# Side-chain changes in a nanobody modelled against a DUF3224 protein

## Sequences and site

Target, a DUF3224 domain-containing protein from Eubacteriales (possibly one domain of it): MVDGKYSIVMQTPMGPVNGTLTLKTDGERLSGILEAMGGRHPFTGGTVRGDECTFTSVFQTPLGKIQLSVKGLIQGDAFRATARTQMGVITALGKRVHSGGQRKG

Starting binder, a 121-residue nanobody (VHH): QVQLQESGGGLEQPGGSLRLSCATSGVLFFIRELGWYRQAPGKQRELVATFLSGGRIEYADFVEGRFTISRDNAKNTVYLQMNGLRPEDTAVYYCHAAYRFSTSGRRYDYWGQGTQVTVSS

This is the structural model for those sequences.
């Protein structure tokens, strides 16, 4: 079961960035919200198969549409993912956050 | 989109200090440069200090150790601490971010509105 809130670290060209990832499933459908760098970035239309998550998304920037392809793996409380775009690749590692409101900035 | 909002400029005496802030918003995960440029009247815009890919920092030679760039990823803010100010530091200071597409290598630059720094003579 991948539903939950994860404290993650993303490796970007400018170095590590902390964030919070909330995942929600409905059957094999996956949605979520990434909170990082002062913003909230929701997504829908992902897929869960066993421990593996995938989703694609498009978001608008001043440079035009940025396509994002994410492949993730959740094993127990551990999270790992690779996000690929035409702007480059970001990897992420994280852990499940227990309910009760622990906030990561 | 990407927005850059500077603050912290003003009038100072020679030898004084100012701290510039740049709040960034939008999706900045793929930026490759984030820093500060300046432009004095009648001159071209020039680098002051910037973060580069891989965590490296570059300072212009004229900084001479007087300015320090830093960032707070939790607040999504980059700073320029300016000490030992001189009249020749008088300029509009701009926050700057750069992207590069991995497939084409095309570079895009974003600029803030600028904040005026004036050092009296």
């Amino acid at each position: 079961m991948v539903d939950g809130k994860y404290s993650i670290v993303m490796q970007t060209p400018m170095g590590p960035v902390n964030g919070t990832l909330t995942l929600k499933t409905d059957g094999e459908r996956l949605s979520g919200i990434l909170e990082a760098m002062g913003g909230r970035h929701p997504f829908t239309g992902g897929t869960v198969r066993g421990d593996e998550c995938t989703f694609t998304s498009v978001f608008q920037t001043p440079l035009g549409k940025i396509q994002l392809s994410v492949k993730g793996l959740i094993q127990g409380d551990a999270f790992r993912a690779t996000a690929r775009t035409q702007m480059g690749v970001i990897t992420a590692l994280g852990k499940r956050v227990h309910s009760g409101g622990q906030r990561k900035g | 989109q990407v927005q850059l909002q500077e603050s912290g400029g003003g009038l100072e005496q020679p030898g004084g200090s100012l701290r510039l802030s740049c709040a960034t918003s939008g999706v900045l995960f793929f930026i490759r440069e984030l820093g500060w440029y300046r432009q004095a009247p009648g001159k071209q815009r020039e680098l002051v200090a910037t973060f580069l890919s891989g965590g490296r920092i570059e300072y212009a030679d004229f900084v001479e150790g007087r300015f320090t760039i830093s960032r707070d990823n939790a607040k999504n803010t980059v700073y320029l601490q300016m000490n030992g100010l001189r009249p020749e530091d008088t300029a509009v200071y701009y926050c700057h971010a750069a992207y590069r597409f991995s497939t084409s290598g095309r570079r895009y630059d974003y600029w803030g509105q600028g904040t005026q720094v004036t050092v009296s003579s």

The site considered here comprised target strands bearing Met10, Leu34, Leu63, Ile66 and Ile90, among others, and the loops at Pro13–Met14, Met37–Gly38, Pro62 and Gln86–Met87. Residues were numbered sequentially along each chain, without an antibody numbering scheme.

All complexes were computer models, so every structure and binding outcome was predicted rather than measured. Each mutant was compared with the parent, meaning the best design up to that point. The starting nanobody could not be placed reliably on the target.

## The CDR1 and CDR2 loops

The first mutant combined R32Y in CDR1 with S53L in CDR2 and was expected to hurt binding. It traded a positive charge for an aromatic ring and a small hydroxyl for a hydrocarbon branch. Neither parent nor mutant had a dependable pose, so contacts could not explain the result. The parent was kept.

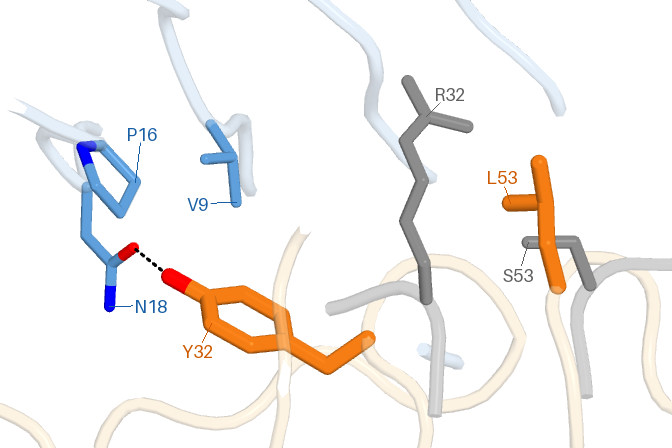
R32Y and S53L near target Val9, Pro16 and Asn18, with the old binder laid onto the new pose (in close-ups, old side chains are gray, new ones orange and target residues blue). These views use one predicted model apiece and draw its polar contacts as dashes; the text goes by what most predictions agree on, which may be fewer bonds.

F29N, in CDR1, was also expected to hurt and was dropped. A small polar amide replaced a hydrophobic ring, but with the placement uncertain on both sides, no particular contact could be blamed.

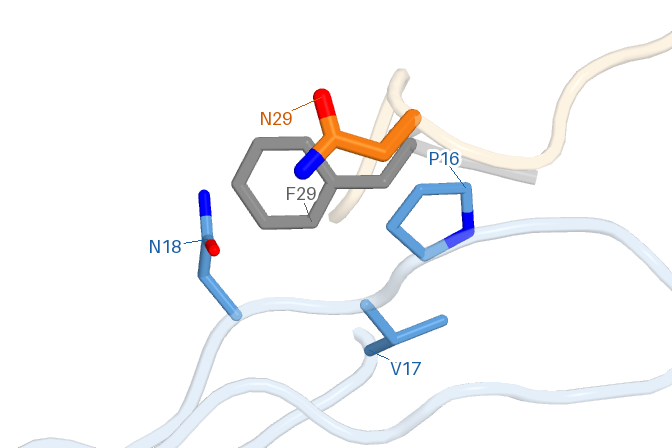
F29N with target Pro16, Val17 and Asn18, the old binder laid onto the new pose.

## CDR3 and its neighbours

S102T, in CDR3, was expected to help, and this mutant became the parent. The nanobody now adopted a well-defined pose, in which Thr102 made a backbone-to-backbone hydrogen bond with target Gln86 and a further hydrogen bond to that residue's backbone. Threonine keeps the hydroxyl of serine but adds a branching methyl, which may have steadied the loop in a shape suited to this pairing.

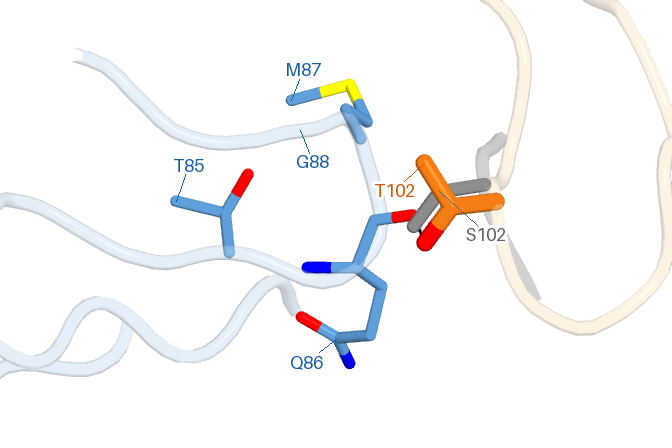
S102T beside target Thr85, Gln86, Met87 and Gly88.

Together, the CDR3 changes F101I and Y108W were expected to help, and both were carried forward. Phe101 had lain against target Leu63, Ile66 and Met87, whereas the smaller Ile101 met Ile66 and Gln86. Tyr108 had reached target Pro62 and Leu63, and Trp108 extended this to Thr61, Ile66 and Met87. Binder Phe30 also gained contact with target Leu68, and binder Arg106 with target Leu63. The broad indole may have filled space vacated at position 101, although this mutant could not apportion the credit.

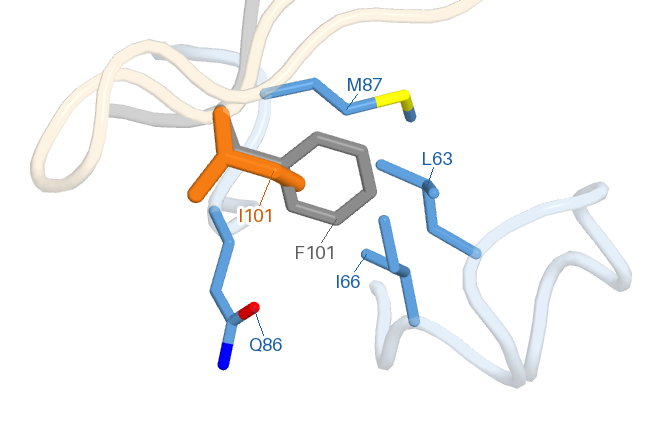
F101I among target Leu63, Ile66, Gln86 and Met87.

Pairing F29A in CDR1 with W108E in CDR3 was expected to hurt severely, and the mutant was discarded. In the parent, Phe29 rested on target Met10, Leu34, Ala36, Met37 and His41, while Trp108 covered the patch around target Leu63. The mutant had no reliable pose. Shrinking one ring to a methyl and replacing the other with a charge probably weakened separate hydrophobic anchors at once.

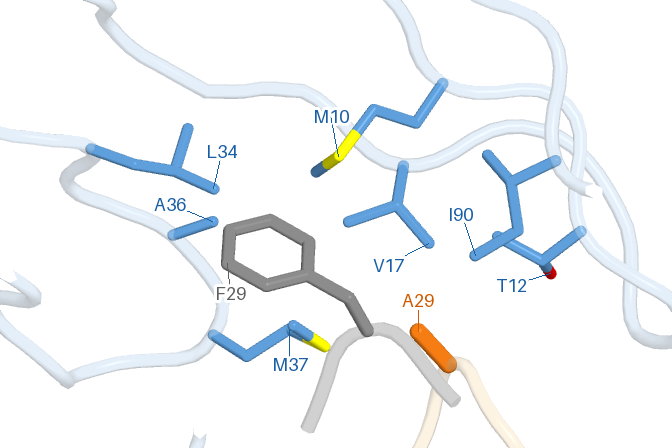
F29A with target Met10, Thr12, Val17, Leu34, Ala36, Met37 and Ile90.

## Residues near target Met14 and Met87

L52M, in CDR2, was expected to make no real difference, so leucine stayed. Both Leu52 and the more flexible methionine only grazed target Met14, which presumably left little to gain or lose.

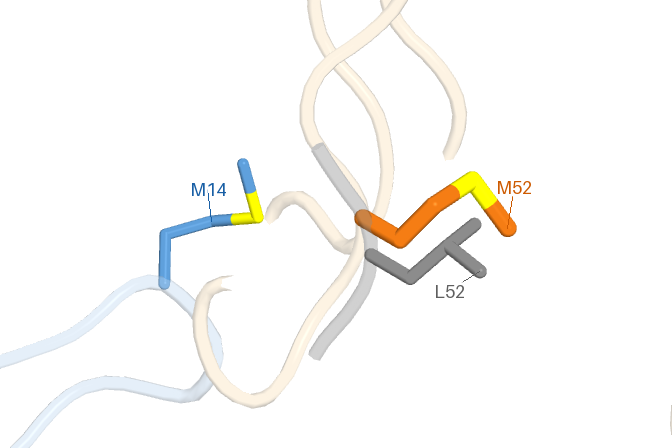
L52M beside target Met14.

The expected effect of R100K, in CDR3, was likewise neutral, and it was not adopted. Arginine and lysine each had only marginal contact with target Gln86 and Met87. The positive charge was preserved, and the guanidinium group itself appeared to be dispensable.

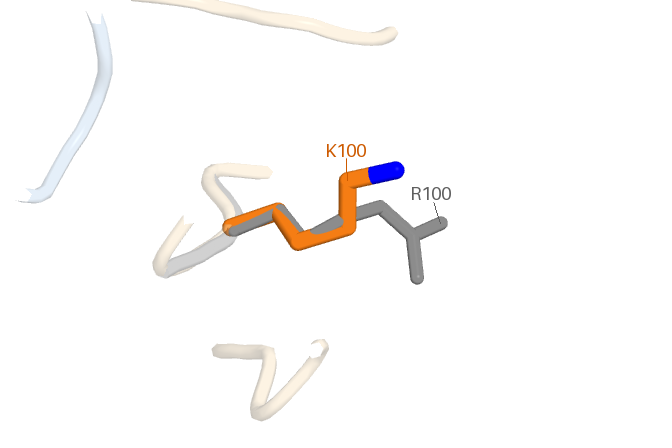
R100K, with no target residue close enough to be drawn.

Y99F, also in CDR3, was expected to help and passed into the parent. The ring leaned on target Met87 before and after, so the contacts did not explain the gain. One possibility was that the tyrosine hydroxyl had been poorly accommodated in these nonpolar surroundings, and that removing it lowered the cost of burying the ring.

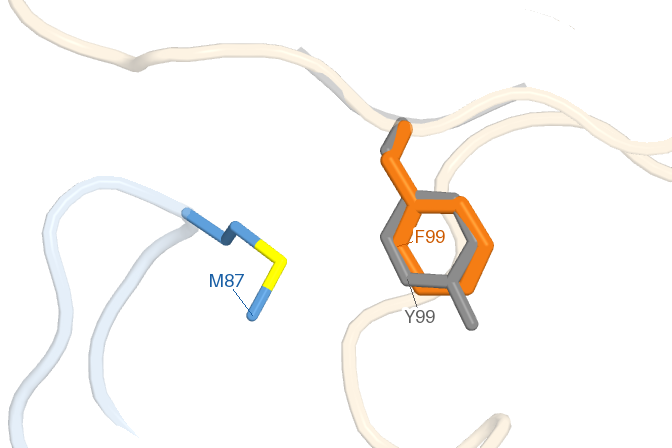
Y99F beside target Met87.

With L52I, expected binding was essentially unchanged, and the parent stood. Isoleucine brushed target Met14 just as leucine had. Taken with the methionine mutant, this suggested that the exact shape of a hydrophobic side chain mattered little at this CDR2 position.

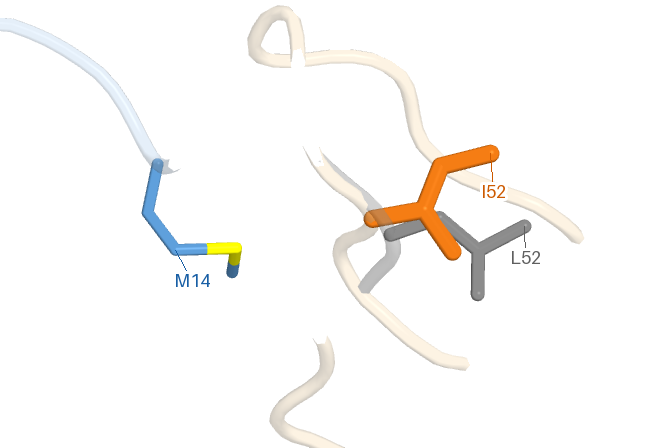
L52I beside target Met14.

## The aromatic positions and adjoining residues

The CDR1 pair F30Y and I31L was expected to hurt badly and was set aside. Phe30 had nestled among target Leu68, Thr85, Met87, Gly88, Val89 and Ile90, and Ile31 had touched target Met14. Although both changes were conservative, the mutant could no longer be placed with confidence. An added hydroxyl may have fitted poorly into the mostly nonpolar space around position 30, but the shifted branch at position 31 could also have contributed.

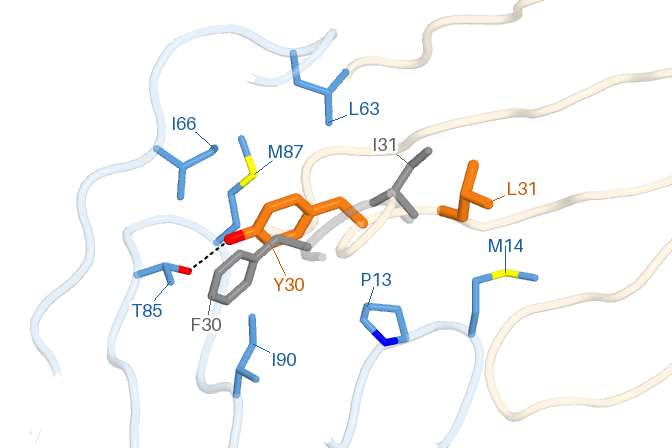
F30Y and I31L with target Pro13, Met14, Leu63, Ile66, Thr85, Met87 and Ile90.

F99V with W108Y, both in CDR3, was expected to hurt, and neither was retained. Val99 still touched target Met87, as phenylalanine had. Tyr108 kept target Pro62 and Leu63 but gave up Thr61, Ile66 and Met87. Binder Ile101 picked up target Leu63, while binder Phe30 lost target Leu68. The reduced coverage at position 108 was a plausible cause, though the smaller side chain at 99 could not be excluded.

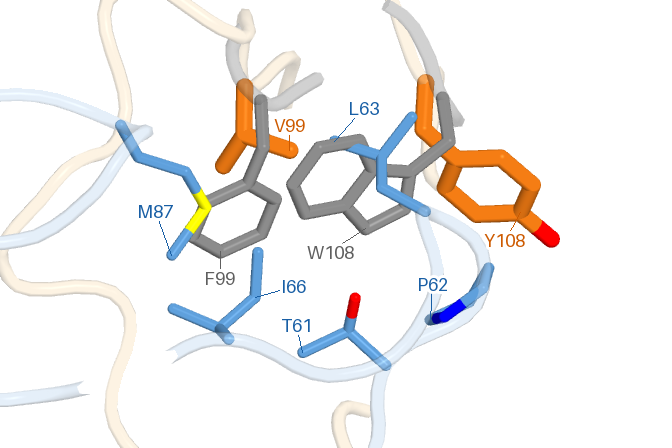
W108Y and F99V with target Thr61, Pro62, Leu63, Ile66 and Met87.

On its own, F51T in CDR2 was expected to hurt greatly, so phenylalanine remained. Phe51 had pressed against target Met14, and with threonine there the pose became uncertain. Methionine pairs well with aromatic rings, and a short polar side chain probably could not substitute. The ring may also have supported the shape of CDR2 itself.

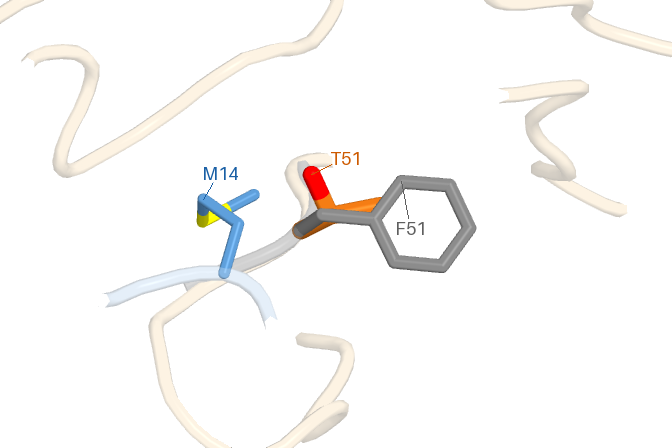
F51T near target Met14, the mutant laid onto the parent's pose.

The mutant carrying R32Q in CDR1 and R100F in CDR3 was expected to hurt substantially and was not pursued. Arg32 had lain along target Pro13 and hydrogen-bonded to the backbone of target Met87, whereas Arg100 had merely skirted target Gln86 and Met87. No dependable pose remained. The shorter, neutral glutamine may have failed to bridge those target loops, but the mutant also lost the charge at position 100, which the earlier lysine had preserved.

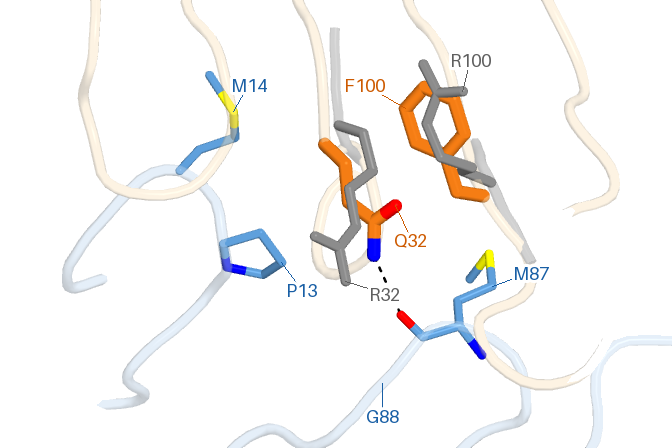
R32Q and R100F with target Pro13, Met14, Met87 and Gly88.

F30L in CDR1, combined with R100Y in CDR3, was expected to hurt heavily and was rejected. Leu30 held on to target Thr85, Met87, Gly88 and Ile90 and gained Pro13, but lost Leu68 and Val89. Tyr100 stayed as peripheral as arginine had been. Elsewhere, binder Trp108 left target Thr61 and Pro62 for Gly64, and binder Arg106 lost target Leu63. New contacts from binder Phe29 to target Ile90 and from binder Ile101 to target Met87 evidently did not compensate. Leucine may have underfilled the space and let the interface shift, although neither change was tested alone.

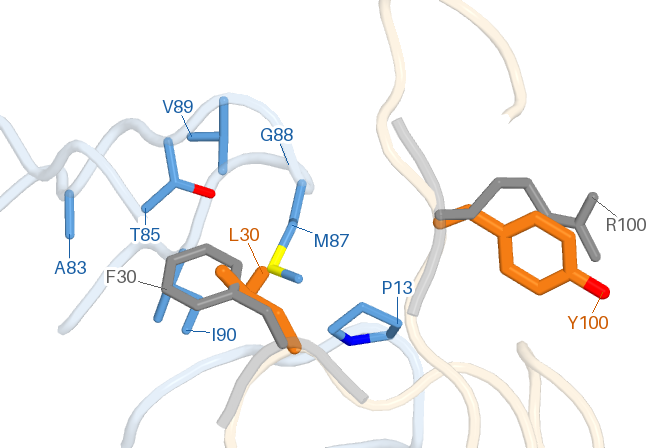
F30L and R100Y with target Pro13, Ala83, Thr85, Met87, Gly88, Val89 and Ile90.

As a single CDR3 change, W108E was expected to hurt sharply, and the parent was kept. Glutamate reached target Pro62 and Leu63 but not Thr61, Ile66 or Met87. Binder Phe30 and Arg106 lost target Leu68 and Leu63, respectively, and binder Ile101 exchanged target Gln86 for Leu63. A carboxylate was probably a poor match for this greasy patch. A pose survived here, unlike in the mutant that also carried F29A, which hinted that Phe29 helped to hold the nanobody in place.

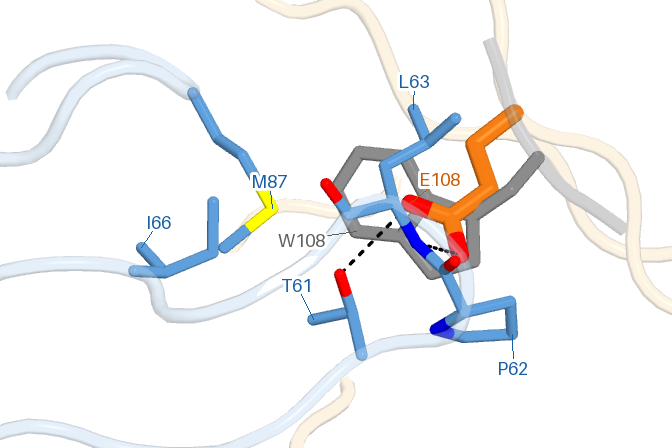
W108E with target Thr61, Pro62, Leu63, Ile66 and Met87.

A large loss was also expected from F30Q in CDR1 with F51M in CDR2, a pair that hurt enough to be discarded. The parent's rings had met the target surface around Leu68 and Ile90, and target Met14, respectively; the mutant had no settled pose. A polar amide seemed ill suited to the first site, and flexible methionine may not have replaced a flat ring at the second. Their separate effects remained unknown.

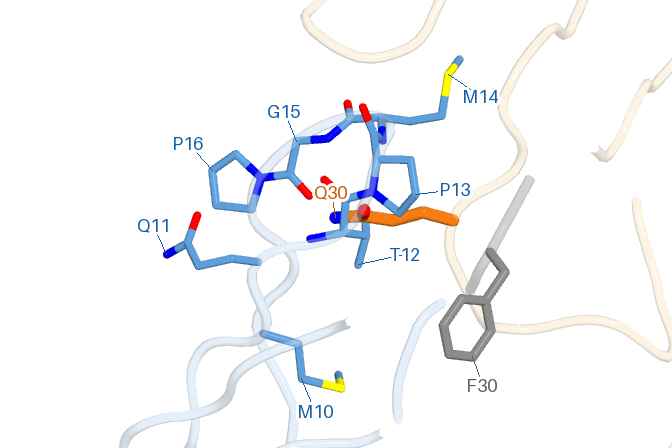
F30Q with target Met10 through Pro16, the mutant laid onto the parent's pose.

W108L, in CDR3, was expected to hurt considerably, leaving tryptophan in place. Of the target residues the indole had covered, leucine retained only Leu63. Binder Phe30 again lost target Leu68, and binder Arg106 lost target Leu63. Hydrophobicity alone therefore appeared insufficient. Leucine, glutamate and tyrosine all covered less of the patch than tryptophan, which pointed to a need for a large, flat side chain.

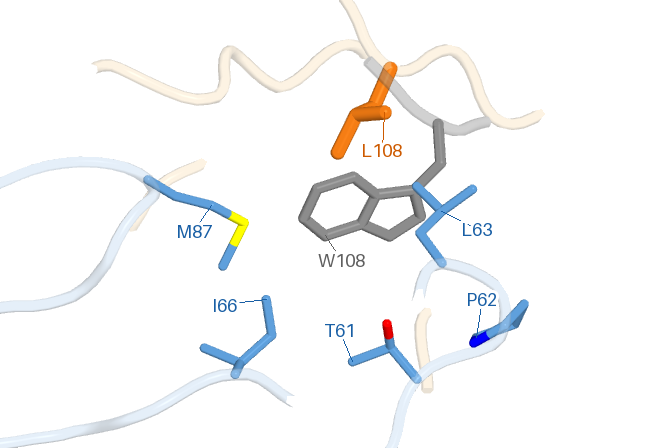
W108L with target Thr61, Pro62, Leu63, Ile66 and Met87.

## The complete interface

The best design carried Y99F, F101I, S102T and Y108W, all in CDR3. It had a confidently modelled interface and was expected to bind far better than the starting nanobody.

Its sequence was: QVQLQESGGGLEQPGGSLRLSCATSGVLFFIRELGWYRQAPGKQRELVATFLSGGRIEYADFVEGRFTISRDNAKNTVYLQMNGLRPEDTAVYYCHAAFRITTSGRRWDYWGQGTQVTVSS

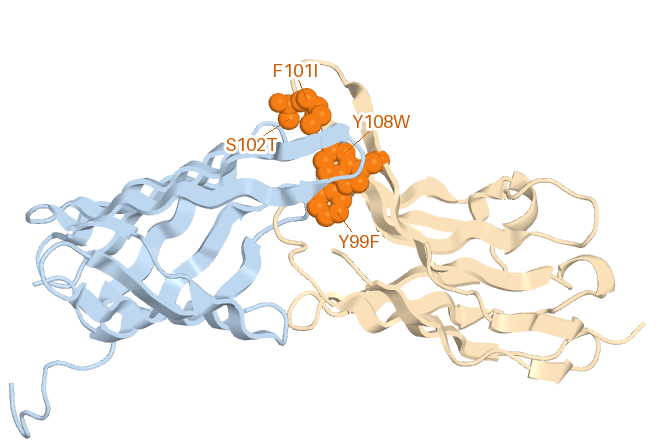
The whole final complex, with the target in pale blue, the binder in pale orange and the side chains that differ from the start as orange spheres.

The predictions favored a binder that covered the target's hydrophobic patches with large rings and hydrogen-bonded to the backbone of its loops. In CDR3, they favored tryptophan at 108 over the patch around target Leu63 and Ile66, phenylalanine at 99 against target Met87, and threonine at 102 beside target Gln86. Isoleucine at 101 was favored only as tested, together with Trp108.

In CDR2, they favored keeping Phe51 against target Met14. In CDR1, Phe29 faced target Met10 and Leu34, Phe30 faced target Leu68 and Ile90, Ile31 touched target Met14, and Arg32 linked target Pro13 and Met87. Keeping these was also favored, although the evidence came mostly from paired changes. Binder Gly54, Arg71 and Ala74 hydrogen-bonded to the backbone of target Pro13, Met14 and Gly38, respectively, but were never varied. Position 52 tolerated methionine or isoleucine, and position 100 tolerated lysine, without expected gain.

The predictions argued against smaller or charged side chains at 108 and a short polar one at 51. Less directly, they argued against replacing the rings at 29 and 30, even with close relatives at 30, and against giving up the long basic side chain at 32.